A leucine on one of the target's helices lay at the heart of this site, touched by two different loops of the starting binder, a 125-residue nanobody. The target was an excisionase family DNA binding protein from Rhodobacterales, possibly just one domain of it. All structures and effects on binding were computed, and none was measured.

Target sequence: MEQFDDMLTPREWCKKLQKSGAIISERALRTKAREHGQFYALGRAMMLSADHVEKLLTLDAANSKRAD

Starting nanobody: EVQLVESGGGLVQPGGSLRLSCAASGVTSRVNIMGWFRQAPGKGREFVATHTQFLDRHRTNYADSVKGRFTISRDNAGNSVYLQMNSLRAEDTAVYYCLFRLLTFAPSPSEYEYWGQGTQVTVSS

Predicted complex (target, then binder):
Amino acid sequence: MEQFDDMLTPREWCKKLQKSGAIISERALRTKAREHGQFYALGRAMMLSADHVEKLLTLDAANSKRAD
Amino acid sequence: EVQLVESGGGLVQPGGSLRLSCAASGVTSRVNIMGWFRQAPGKGREFVATHTQFLDRHRTNYADSVKGRFTISRDNAGNSVYLQMNSLRAEDTAVYYCLFRLLTFAPSPSEYEYWGQGTQVTVSS
């Protein structure tokens, strides 16, 4: 049951991350989560674990533009 | 604006050790990556090691060529990152660059990526 304590909606994640200095949009988070299959559906709600959000953030961050 | 100051480069014999430091100023995020890339003469810039901070979570990642020899660490405040380089080899000779990147879903993520000026590491007899 400890995993439920870590699951939040995208809106709740955005509020939490913005307080920690992240630049994040709820729309972008929902879009990325669906694109990469990194979410749970709980009824009609999208729920995200910390593992989901961290993975989504690091997928984009690993793409450095040094090759240009 | 984030600014990065690197230090700790120098000349060292093969088998020796160096410790690189990178201090970031202007950082207010607990959701970011700090790390090190290097560029040898005539080569492209190469990933060395990163430390990812996601709130209270921390993760390190290393290039295969440095695993077991290099260790990345970060101070408790999260504003400085260090690279302990042991068992240095000639092929480690490069300019080492510090990276700071905010983790974001913004349309232009490169706008939130900052690089230091670089510090030279030379491994030679």

Numbering ran sequentially along each chain, without an antibody scheme. That central leucine, Leu57, met the binder's Phe54 from CDR2 and its Leu103 and Phe105 from CDR3. Beside this nonpolar patch, the target's Asp51 and Glu54 paired with CDR2 arginines, while CDR1 lay along target residues 20 to 22. Each mutant was compared with the parent sequence, meaning the best design up to that point.

Serine in place of Arg30 in CDR1 was predicted to leave binding about unchanged. Arginine had made a backbone-to-backbone hydrogen bond with the target's Ser20, along with further hydrogen bonding to that residue. Serine kept only the backbone bond, which suggested that the rest was dispensable.

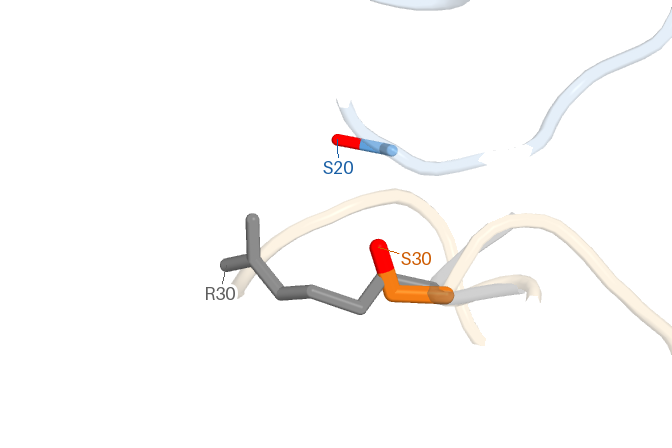
Serine in place of Arg30 beside target Ser20, with the old side chain gray, the new one orange and target residues blue. These views use one predicted model apiece and draw its polar contacts as dashes; the text goes by what most predictions agree on, which may be fewer bonds.

The computed effect of alanine in place of both Val31 and Glu113 was roughly neutral. Valine had rested against the target's Ala22, whereas alanine only grazed Ala22 and Ser20. Position 113 lost its faint contact with target Ser64 and Arg66. Meanwhile, the binder's Phe37 and Phe47 reached target Lys65 and its Arg45 reached Ala67, perhaps offsetting the losses.

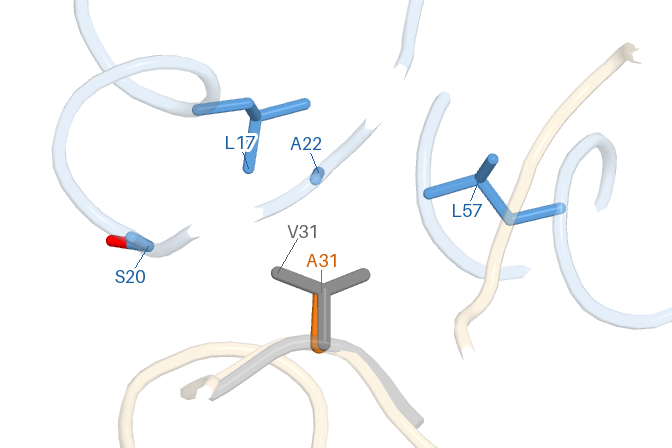
Alanine in place of Val31, with target Leu17, Ser20, Ala22 and Leu57.

Glutamate in place of Phe105 was, by the prediction, a probable impairment. The phenyl ring had occupied a pocket lined by the target's Ile24, Ala28, Leu29, Lys32, Leu56 and Leu57. The mutant could not be placed reliably, so its contacts were unknown, but burying a carboxylate among mostly nonpolar groups would be costly.

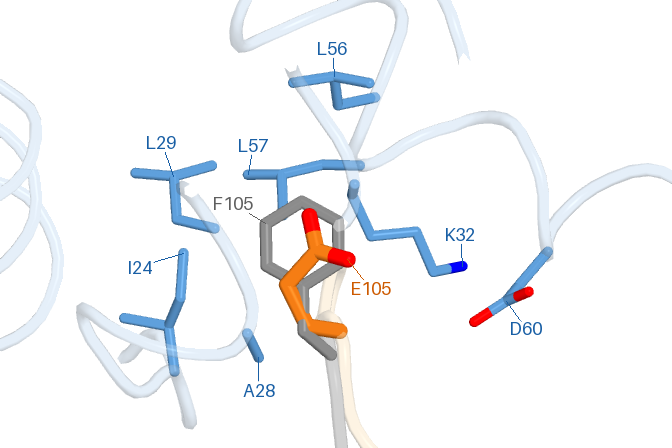
Glutamate in place of Phe105, with target Ile24, Leu29, Lys32, Leu56 and Leu57.

Predicted engagement of the target waned with tyrosine in place of Phe105. Again no trustworthy binding arrangement emerged. Tyrosine added only a hydroxyl to the ring, so the pocket may have lacked either room or a hydrogen-bonding partner for it.

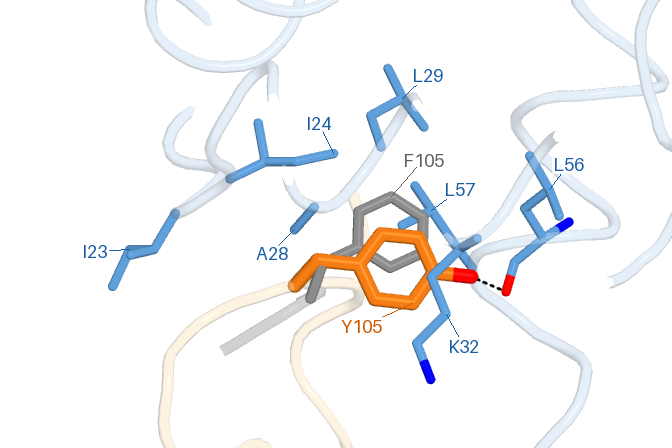
Tyrosine in place of Phe105, with target Ile24, Ala28, Leu29, Leu56 and Leu57.

With serine in place of Thr28 and asparagine in place of Arg30, modelled binding persisted much as in the parent sequence. Threonine had only brushed the target's Ser20 and Gly21, and serine brushed Gly21 alone. Asparagine kept just the backbone bond to Ser20, an interaction that needed no particular side chain.

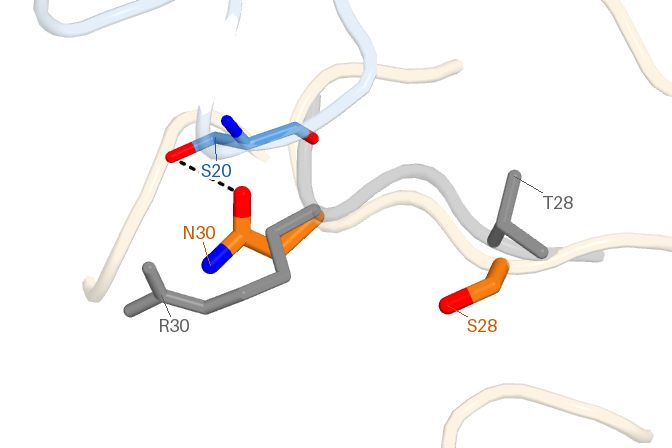
Serine in place of Thr28 and asparagine in place of Arg30, near target Ser20.

Arginine in place of Phe105 gave a looser predicted hold on the target. The ring's snug fit gave way to a complex too uncertain to interpret. Since both signs of charge had fared poorly, the pocket probably disfavored polar groups in general.

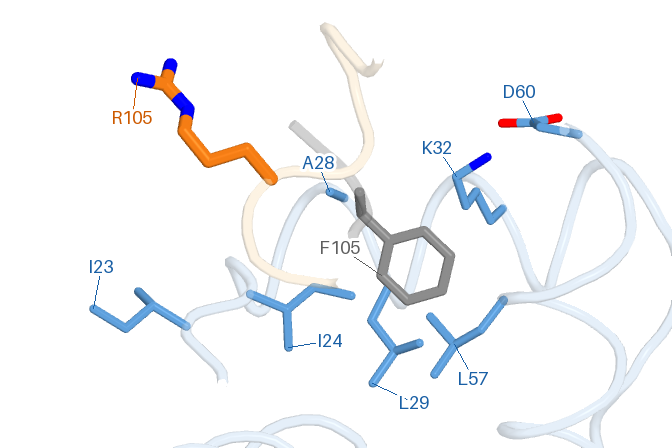
Arginine in place of Phe105, with target Ile24, Leu29, Lys32, Leu57 and Asp60.

Glutamine in place of Tyr112 in CDR3 was predicted to make little difference to binding. Tyrosine had leaned on the target's Ile23, while glutamine found no lasting partner and the binder's Arg101 gained a hydrogen bond to target Ser64. The Ile23 contact seemed either minor or easily compensated.

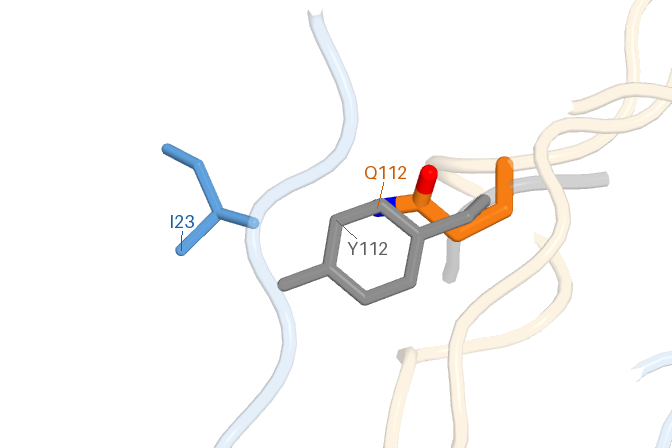
Glutamine in place of Tyr112, near target Ile23.

The modelled effect of valine in place of Thr52 in CDR2 was about neutral. These similarly sized side chains both just skimmed the target's Thr58, so the threonine hydroxyl apparently contributed little.

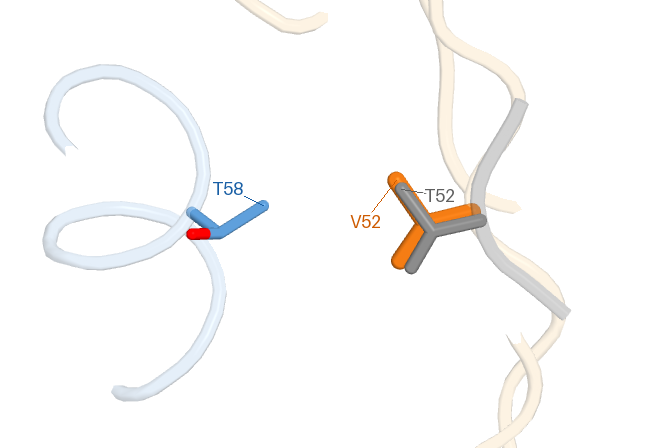
Valine in place of Thr52, near target Thr58.

Arginine in place of Thr52 was predicted to be a large improvement, and this mutant became the parent sequence. Where threonine had scarcely reached the target's Thr58, arginine lay against it and formed a salt bridge with Glu54. The binder's Arg59 lost its own bridge to that glutamate. Length and positive charge together probably let position 52 serve Glu54 better while also covering Thr58, which the short valine could not do.

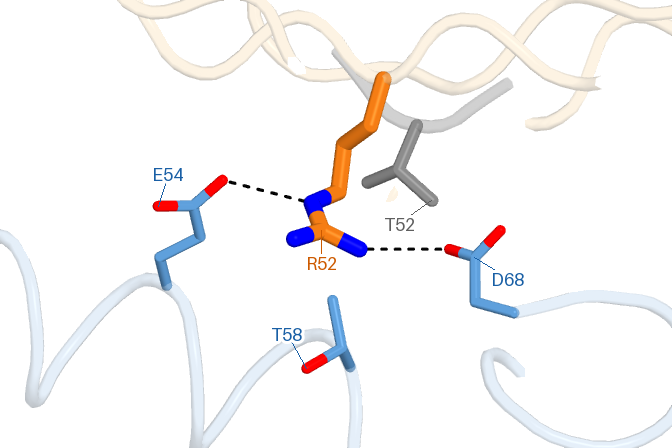
Arginine in place of Thr52, with target Glu54, Thr58 and Asp68.

Computed engagement weakened with aspartate in place of Leu55. In the Arg52 parent, this leucine covered the target's Trp13, Lys16 and Leu17. Aspartate traded those contacts for a hydrogen bond to Ser20. The binder also lost Arg30's additional hydrogen bond to Ser20, Thr104's bond to the target's Ile23 backbone and Tyr112's contact with Ile23. A new polar bond apparently could not repay the lost nonpolar cover and the wider disturbance.

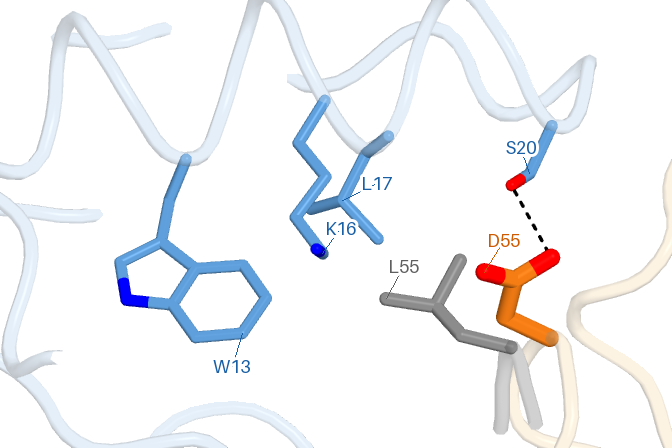
Aspartate in place of Leu55, with target Trp13, Lys16, Leu17 and Ser20.

With lysine in place of both Arg30 and Tyr112, predicted binding improved, and both replacements were carried forward. Lys30 kept the backbone bond to the target's Ser20 and nestled against that residue instead of making arginine's additional hydrogen bond. Lys112 gave up the contact with target Ile23, and the binder's Thr104 lost its bond to the Ile23 backbone. These contacts did not explain the gain, and neither lysine could be credited alone.

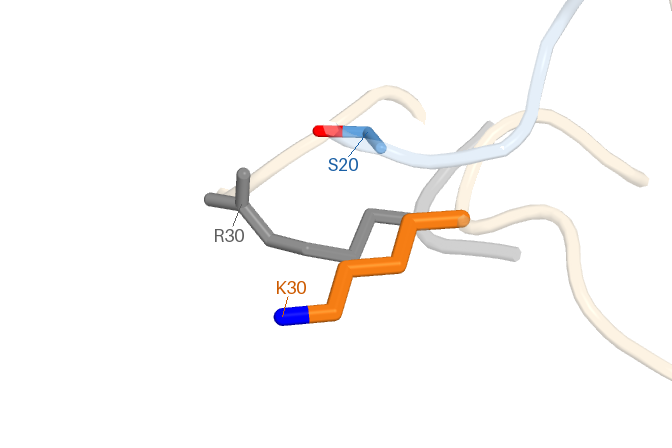
Lysine in place of Arg30, beside target Ser20.

Tryptophan in place of Glu113 left the modelled hold on the target far looser. Glutamate had only skirted the target's Ser64 and Arg66, whereas tryptophan pressed against Lys65. That contact did not account for the drop. Alanine had been tolerated here in an earlier double mutant, so added bulk was a likelier cause than lost charge.

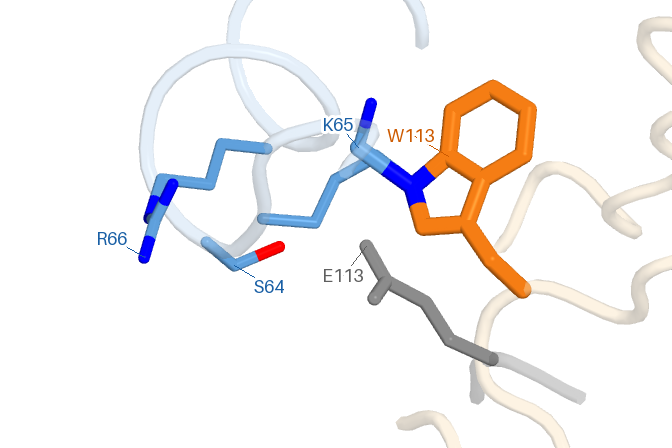
Tryptophan in place of Glu113, with target Ser64, Lys65 and Arg66.

Aspartate in place of Ile33 in CDR1 was predicted to weaken binding. Neither side chain touched the target consistently, although the binder's Arg59 regained its salt bridge with target Glu54. The cause may have been indirect, such as a loss of nonpolar support for the binding loops.

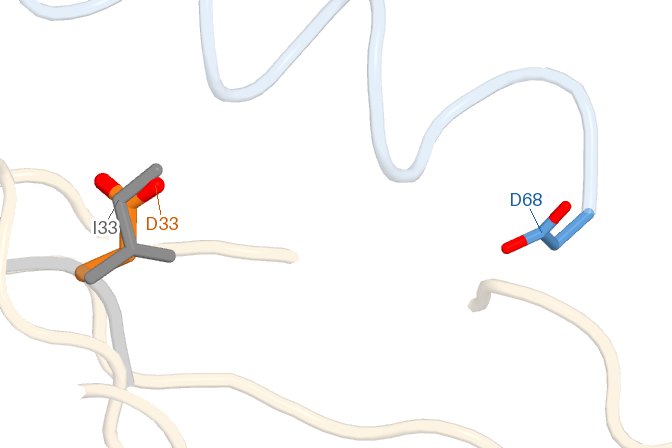
Aspartate in place of Ile33, shown with target Asp68.

The computed effect of leucine in place of Phe105 was detrimental. Leucine still met the target's Ile24, Leu29, Leu56 and Leu57, but missed Ala28, Lys32 and Asp60, which the ring reached in this parent. Binder Ser29 gained contact with target Gly21, and Thr104 recovered its bond to the Ile23 backbone, without making up the difference. The pocket seemed to need the ring's size and shape as well as its hydrophobicity.

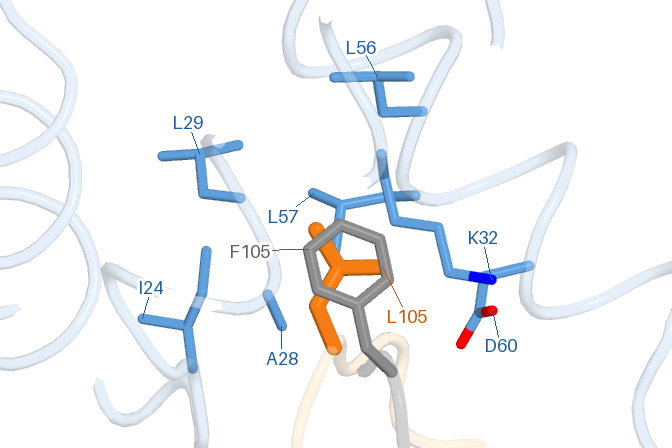
Leucine in place of Phe105, with target Ile24, Ala28, Leu29, Lys32, Leu56, Leu57 and Asp60.

Asparagine in place of Ser29 was, by the prediction, a probable improvement, and it entered the parent sequence. Serine had only glanced off the target's Ser20, Gly21 and Ala22, whereas asparagine hydrogen-bonded to the Gly21 backbone. The longer amide side chain plausibly bridged a gap that the hydroxyl could not.

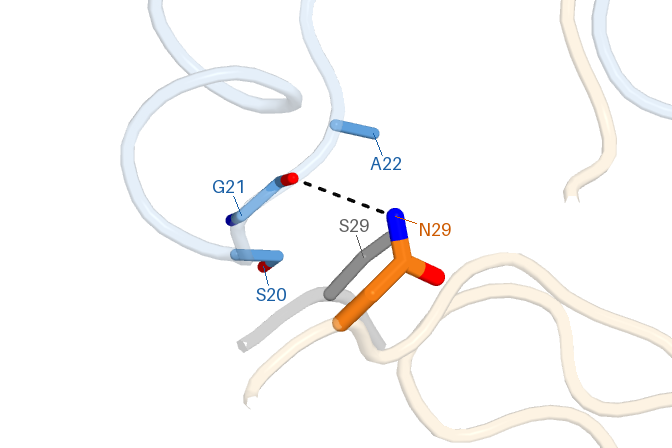
Asparagine in place of Ser29, with target Ser20, Gly21 and Ala22.

Predicted engagement fell sharply with aspartate in place of Leu103. Leucine had lain across the target's Leu57 and Thr58, but aspartate touched only Leu57. The binder's Arg52 also lost its salt bridge with target Glu54, which passed back to Arg59. A charge against the central leucine, together with the disturbance of Arg52, probably explained the loss.

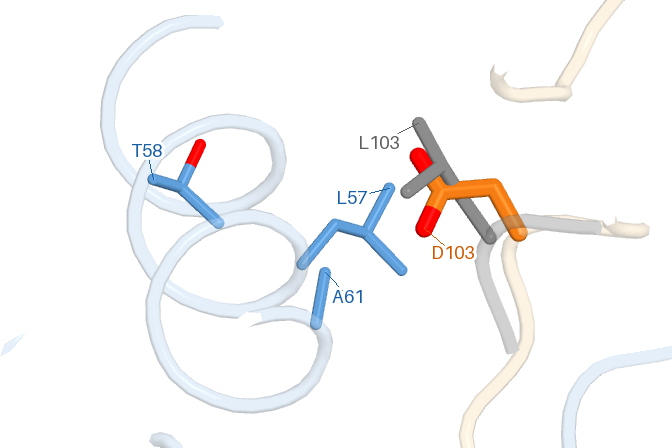
Aspartate in place of Leu103, with target Leu57, Thr58 and Ala61.

The best design overall carried Asn29, Lys30, Arg52 and Lys112. It was predicted to bind far better than the starting nanobody, with moderate confidence in the modelled interface.

Final nanobody: EVQLVESGGGLVQPGGSLRLSCAASGVTNKVNIMGWFRQAPGKGREFVATHRQFLDRHRTNYADSVKGRFTISRDNAGNSVYLQMNSLRAEDTAVYYCLFRLLTFAPSPSEKEYWGQGTQVTVSS

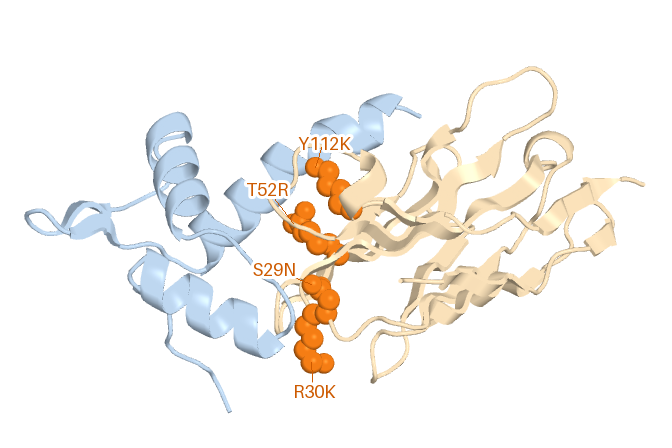
The final complex, with the target pale blue, the binder pale orange and the side chains that differ from the start as orange spheres.

The predictions favored a nonpolar core on the binder: phenylalanine at 105 in the pocket beside target Leu57, leucine at 103 over Leu57 and Thr58, and leucine at 55 against Lys16 and Leu17. Binder Phe54 also contacted this core and Arg57 paired with target Asp51 and Glu54, though neither was varied. At the edges, the predictions favored a long, positive side chain at binder position 52 for Glu54 and an amide at 29 for the Gly21 backbone. Positions 30 and 112 were tolerant, with lysines favored as a pair. The replacements to avoid were charged, hydroxyl-bearing or smaller side chains at 105, aspartate at 33, 55 or 103, and a bulky tryptophan at 113.